# Minibinder mutants against Streptomyces pyridoxamine 5'-phosphate oxidase

The target is pyridoxamine 5'-phosphate oxidase from Streptomyces.

Target sequence: MSRATAELPAATRAFLTSPRTAAFTTLRPDGTPHVTPVRFSFDADTGLVRVTTRAGARKAWNVVAGGSAARVALCQADGFRWVTLEGRAAVTDDPARLAEAVRRYTNRYRAAPPAPPDLVVIEIAVDRVLSLNL

Starting binder: MEKSFAVKSAEASPDDGNVIIEFGENIEIISKNGDWGVRIKNGNLDLLRKDFQKLVKKVIKKYAKKKKLTKEEAEEVAREIEEEVEKND

The two are predicted to dock like this:
Amino acid sequence: MSRATAELPAATRAFLTSPRTAAFTTLRPDGTPHVTPVRFSFDADTGLVRVTTRAGARKAWNVVAGGSAARVALCQADGFRWVTLEGRAAVTDDPARLAEAVRRYTNRYRAAPPAPPDLVVIEIAVDRVLSLNL
Amino acid sequence: MEKSFAVKSAEASPDDGNVIIEFGENIEIISKNGDWGVRIKNGNLDLLRKDFQKLVKKVIKKYAKKKKLTKEEAEEVAREIEEEVEKND
């Protein structure tokens, strides 16, 4: 877990600081993929990716329905350069964890995320990193 | 029709009136005596459960007075829930 992200190459870490969106893949209960662009934050020290969303969103439903088996992928690309972060995901509405997600989003994008009343955070424990052309 | 939901007890005994619709490993939609609820088996997600219940309530309005659903009706509810979730991106 921490070994997957603990010693990321400098080029990879630098690429992930760019405040781009990423394609986020979750699996519907029938196993088909759902892919949409998202904003996210990545904490290289803990290996945690955070995606804020609405509780009723397809991506949140997919992660909750998958339970302990919910694997997801998030790919940030810029032309031929890309990094994919893979791991197990869970959803939380814990106020402190939600506040942390908002803080990290704000630091990365220099703007607060949308904050509907049903805001939740998808937390992804990254255990695999893929990249090319960095 | 070939979605990865499962309907249990769609023809629940007349005594119970239960319908259980499962989505993946972790979400259950339970109907008992005309009352509908969402259960999340794993996780401390009280607020998330309530938001899922609001979504289910939108779908089940046309069944609000029925104490018992057939298996076919429960499968239609499951399909409608999936369609409603798809709109909420």

Every structure and effect on binding here comes from computation, not experiment.

## 1. E86L

The first mutant is E86L, and it is predicted to bind far more loosely than the starting design, the initial incumbent. Binder E86, on helix 2, forms salt bridges with target R28 and R58. Leucine cannot pair with these arginines, which may be why the mutant has no reliable bound pose.

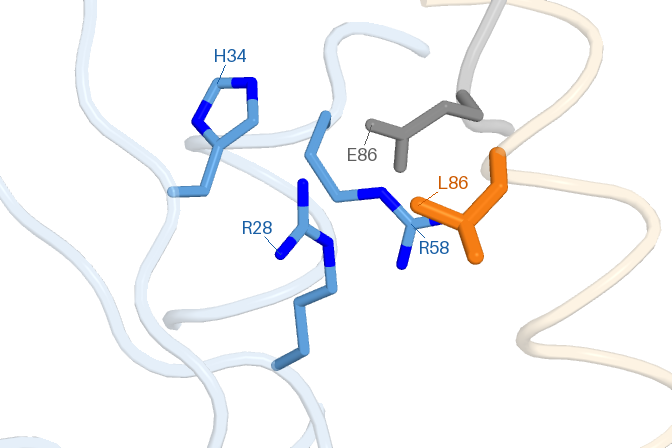
E86L near target R28, H34 and R58, with the old side chain gray, the new one orange and target residues blue. The close-ups each come from a single predicted structure, whose polar contacts are dashed; the discussion ignores those that don't recur across predictions.

## 2. K8G, L55I

For K8G with L55I, predicted binding improves, and this mutant becomes the incumbent. Binder position 8, in a loop, stays off the target, while I55 on helix 1 newly grazes target G56. Packing on target P29 passes from binder S4 to E82, and binder L45 stops packing on target V64. These small shifts do not clearly explain the gain.

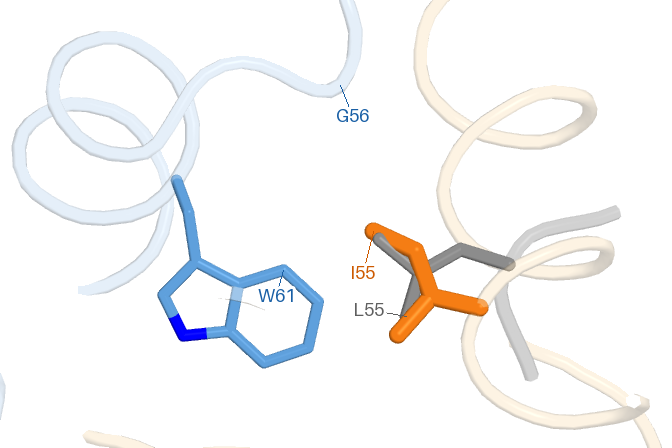
L55I with target G56 and W61.

## 3. L47N

The L47N mutant's predicted affinity sinks far below the incumbent's. Binder L47, on helix 1, lies against target D93, D118 and V120, and its backbone hydrogen-bonds to D93. With asparagine, no convincing complex emerges. A short polar side chain may be unable to cover this patch.

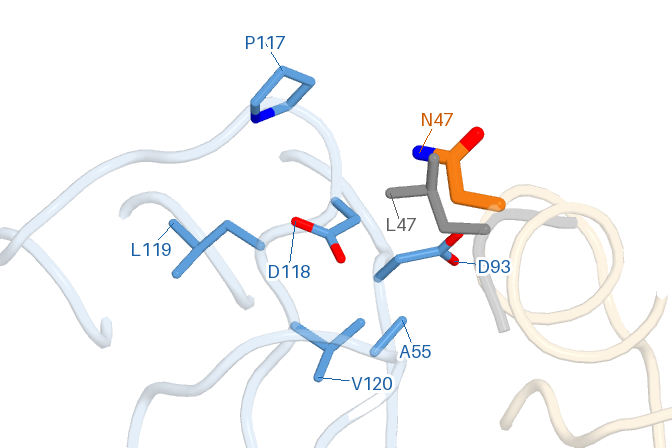
L47N near target D93, D118 and V120.

## 4. D46I, E82K, D89K

After D46I, E82K and D89K, the binder is expected to bind much more loosely, and its placement is uncertain. In the incumbent, D46 hydrogen-bonds through its backbone to target D93, while E82 and D89 form salt bridges with target R58 and K59, respectively. Lysines facing those positive charges are plausibly repelled, though no mutation is tested alone.

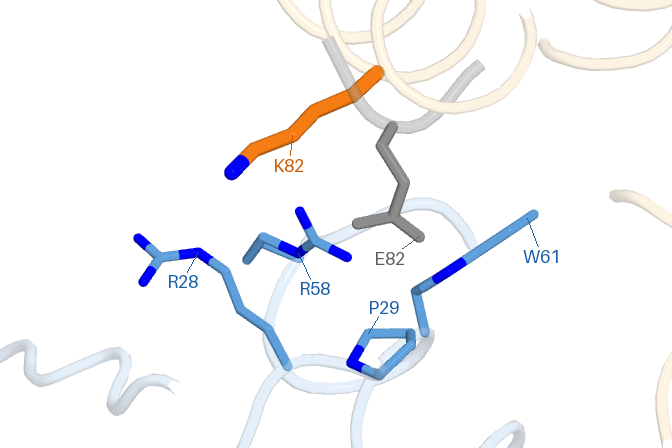
E82K near target R28, R58 and W61, with the mutant laid onto the earlier design's pose.

## 5. V7N, N26L, E86M

The combination of V7N, N26L and E86M is modelled as a far looser binder, without a dependable pose. Binder V7 only brushes target P29, but N26 on strand 3 hydrogen-bonds to the backbone of target V64 and A65. Leucine has no side-chain hydrogen bond to offer, and methionine removes the charge at 86. Since E86L is damaging alone, the lost charge could be explanation enough.

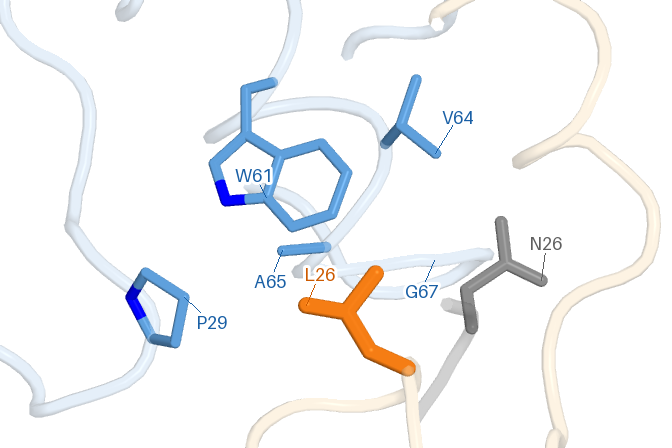
N26L beside target V64, A65 and G67.

## 6. I40A, L45V

With I40A and L45V, the computed result is much weaker binding. Binder I40 on strand 4 packs against target V64, and loop residue L45 skims target V91, T92 and D93. Neither smaller replacement keeps a steady contact. Binder L47 also shifts toward target V91 and T92, losing its hydrogen bond to D93. The lost hydrophobic bulk may have been supporting this side of the interface.

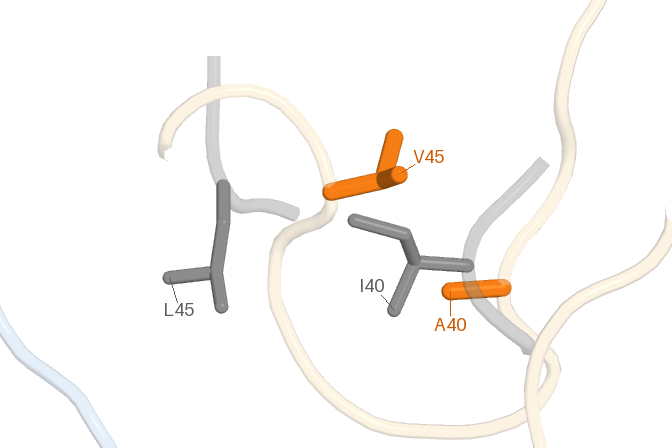
L45V and I40A, with the old binder laid onto the new pose and no target residue close enough to draw.

## 7. F52M, V85Q

Predicted affinity for F52M with V85Q falls well below the incumbent's, and no bound arrangement is trustworthy. Binder F52 and V85 both pack on target W61, with F52 also reaching V64 and V85 reaching R58. Trading an aromatic ring for a flexible chain, and a compact hydrophobe for an amide, probably spoils the nonpolar pocket around the tryptophan.

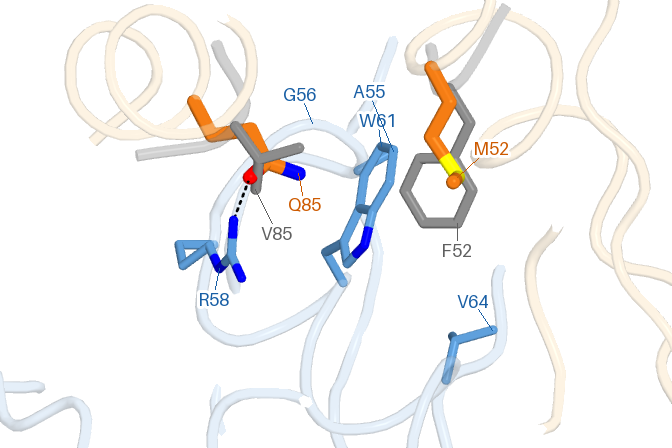
V85Q and F52M around target R58, W61 and V64.

## 8. E82Y

After E82Y, the binder is expected to bind far more loosely. Binder E82, on helix 2, forms a salt bridge with target R58, hydrogen-bonds to W61 and rests against P29. The mutant cannot be placed with confidence, perhaps because tyrosine is both uncharged and too bulky here.

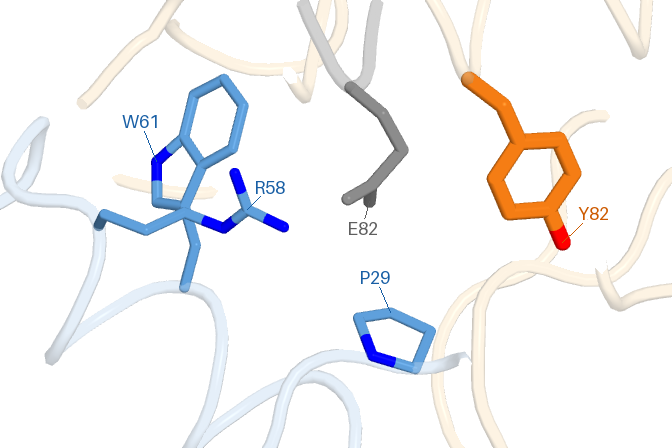
E82Y among target P29, R58 and W61.

## 9. I27V, E82N, V85T

Together, I27V, E82N and V85T give a much looser predicted binder. Binder V27 keeps isoleucine's contacts with target W61, V64 and A65. Binder N82 and T85 both hydrogen-bond to target R58, but the salt bridge from 82 is gone and neither residue contacts W61. Neutral hydrogen bonds seem a poor substitute for charge and nonpolar packing, although the mutations cannot be separated.

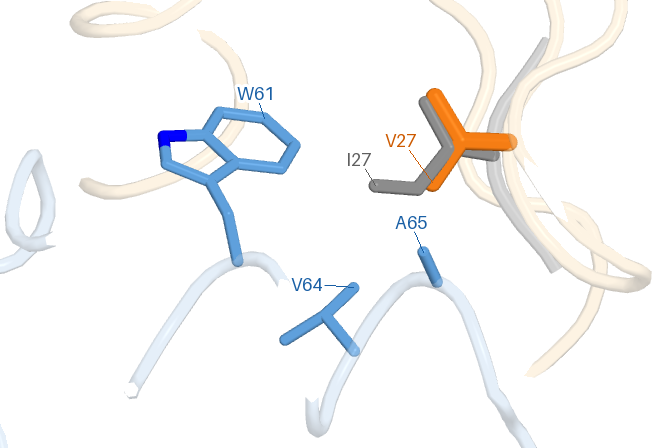
I27V against target W61, V64 and A65.

## 10. E82D

For E82D, predicted binding improves, and the mutation is carried into the incumbent. Aspartate keeps the salt bridge to target R58 and adds a hydrogen bond to it from the binder backbone. It gives up target P29 and W61, and binder D89 loses its pairing with target K59 in this model. Given the lysine, tyrosine and asparagine results, negative charge appears to matter most, and the shorter acid may seat R58 better.

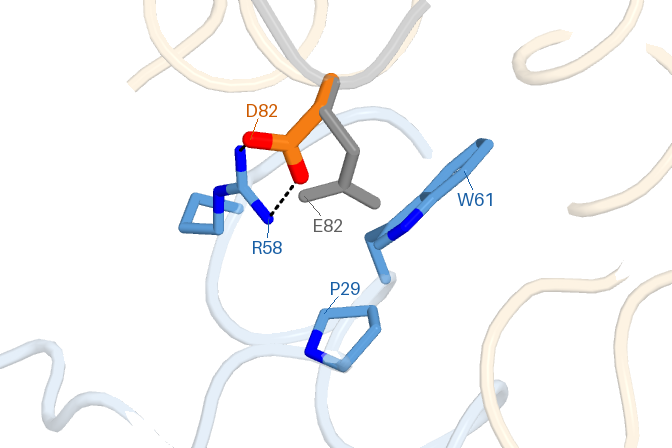
E82D among target P29, R58 and W61.

## 11. A10M, E86D

The affinity of A10M with E86D is computed to drop far below the incumbent's. Binder position 10, on strand 1, makes no steady target contact either way. Binder D86 still pairs with target R58 but no longer with R28, and binder D89 stops packing on target H34. Position 86 probably needs glutamate's reach, though an indirect effect of M10 remains possible.

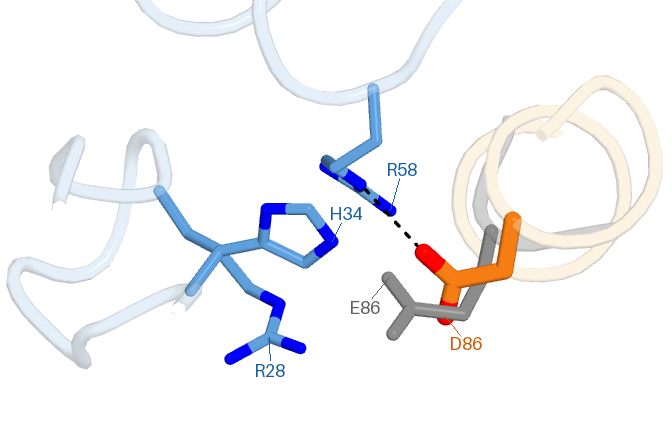
E86D near target R28, H34 and R58.

## 12. S9N, L47K, D51A

After S9N, L47K and D51A, the binder is predicted to bind tighter, and all three join the incumbent. Binder position 9 stays clear of the target. Binder K47 keeps leucine's contacts with target D93 and V120, packs on D118, and hydrogen-bonds to the backbone of P117 and L119. Binder A51 still packs on target A55, giving up a hydrogen bond to G56 but removing a negative charge beside D118.

Both helix 1 mutations plausibly suit this acidic patch, and neither can be credited alone. Unlike asparagine, lysine has a long nonpolar stem that can stand in for leucine.

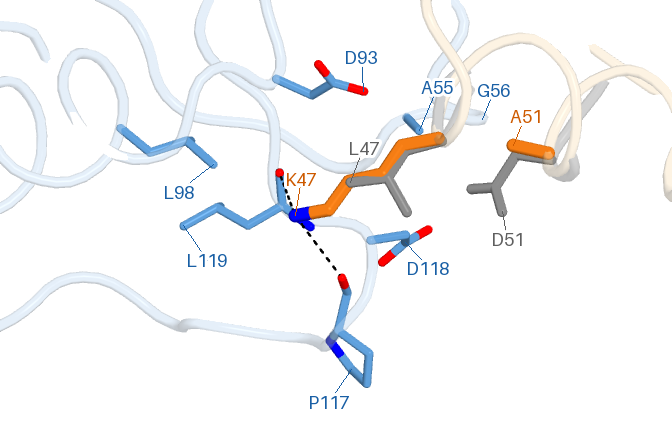
L47K and D51A near target A55, D93, P117, D118 and L119.

## 13. F23Y

The F23Y mutant is modelled as a far looser binder than the incumbent. Binder F23, on strand 2, packs on target P29 and W61, whereas tyrosine keeps only P29. Binder I27 and I40 also lose target V64, despite new hydrogen bonds from binder E25 and D82. The added hydroxyl seems to disrupt a snug hydrophobic cluster.

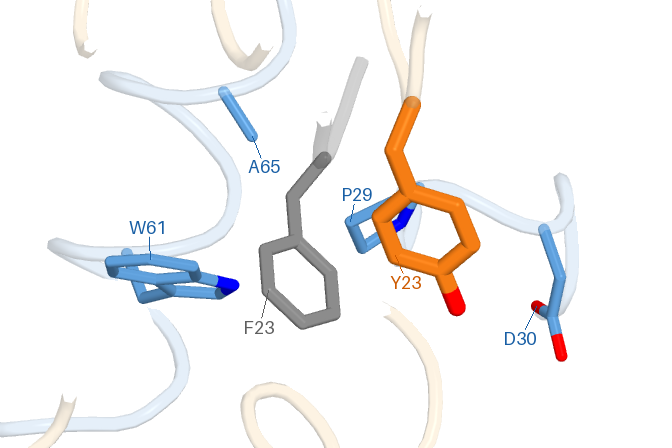
F23Y near target P29 and W61.

## 14. A6R, N26I, D89S

With A6R, N26I and D89S, predicted binding weakens sharply. Binder R6 loses alanine's light contact with target P29 and D30. Binder I26 packs on target V64, A65 and G67, but the hydrogen bonds from binder positions 25 and 26 to the target backbone disappear. In the incumbent's model, D89 hydrogen-bonds to target H34 and again pairs with K59, whereas serine only grazes them. Either set of polar losses could contribute.

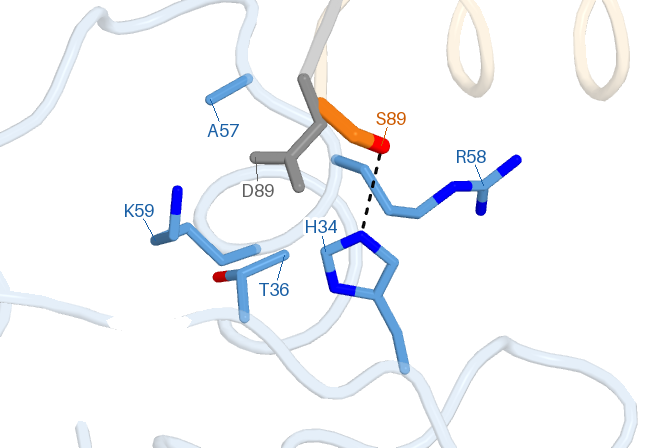
D89S near target H34, R58 and K59.

## 15. N26G, D46K

The predicted affinity of N26G with D46K lies far below the incumbent's. Binder G26 keeps the backbone hydrogen bond to target A65 but loses asparagine's other contacts, and binder K46 keeps the backbone bond to target D93. Nearby, binder I27 and I40 leave target V64, and K47 loses its bond to target P117. These indirect losses may account for the drop.

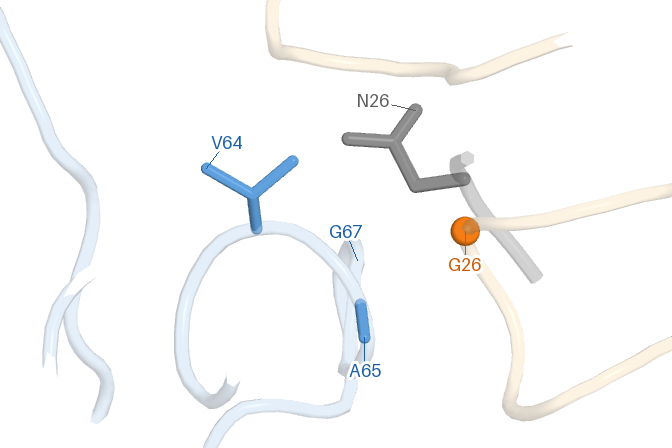
N26G beside target V64, A65 and G67.

## 16. N26G, I40L

After N26G and I40L, the binder is expected to bind about as before, and the incumbent stays. Binder G26 again keeps only its backbone bond to target A65, and L40 touches target V64 more lightly than isoleucine does. The asparagine side chain thus looks dispensable here. That points to D46K as the liability in the previous mutant, unless I40L is compensating.

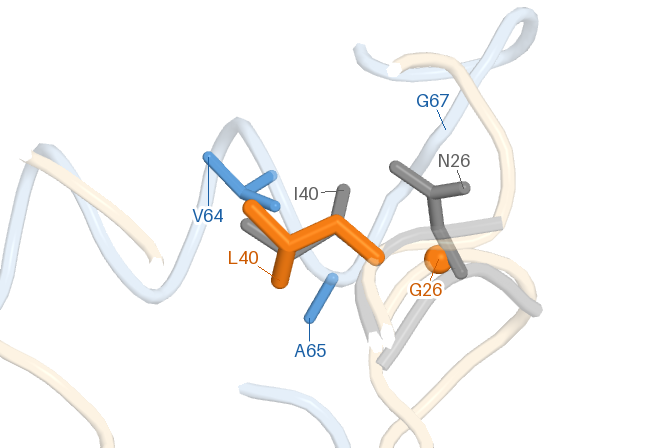
N26G and I40L with target V64, A65 and G67.

## 17. E25R, I81L, N88V

The combination of E25R, I81L and N88V is predicted to be a much looser binder. Binder R25 keeps its backbone bond to target A65 while its packing moves from G66 and G67 to A69. On helix 2, V88 settles against target G56 and A57, but L81 loses isoleucine's contact with target W61. Binder D89 also stops packing on target H34. The gap beside W61 is a plausible but unisolated cause.

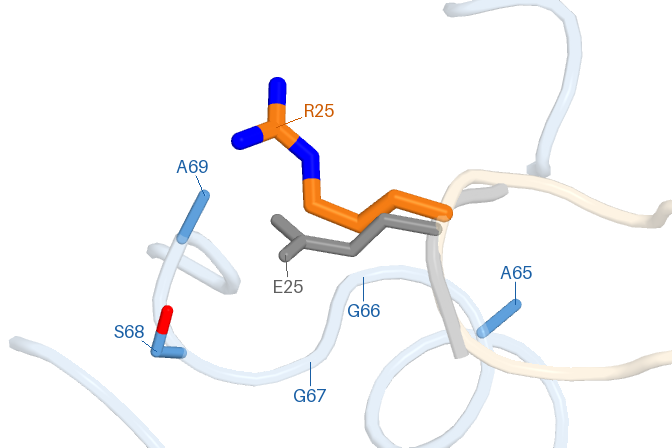
E25R near target A65, G66, G67 and A69.

## Overall best design

Mutant 12 is the best design, carrying K8G, S9N, L47K, D51A, L55I and E82D. It is predicted to bind far better than the start, with a confidently modelled interface.

Final binder: MEKSFAVGNAEASPDDGNVIIEFGENIEIISKNGDWGVRIKNGNLDKLRKAFQKIVKKVIKKYAKKKKLTKEEAEEVAREIDEEVEKND

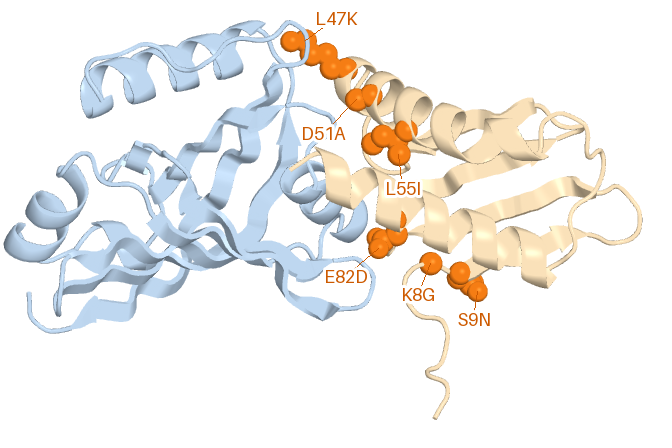
The final complex, with the target pale blue, the binder pale orange and side chains that differ from the start as orange spheres.

## What the target wants

The predictions favor hydrophobic side chains around target W61 and V64, supplied by binder F23, I27, I40, L48, F52, I81 and V85. Adding polar groups to this cluster or trimming it goes with weaker predicted binding.

Facing target R28, R58 and K59, they favor acids: aspartate at binder 82, the longer glutamate at 86 and, less certainly, aspartate at 89. Neutral or positive replacements are best avoided.

Near target D93 and D118, they favor a long side chain at binder 47, with lysine at 47 and alanine at 51 the best pairing tried. Asparagine at 47 is disfavored, as are the mutants that replace D46. At binder 25 and 26, keeping the backbone hydrogen bonds to target A65 appears more important than keeping the asparagine side chain.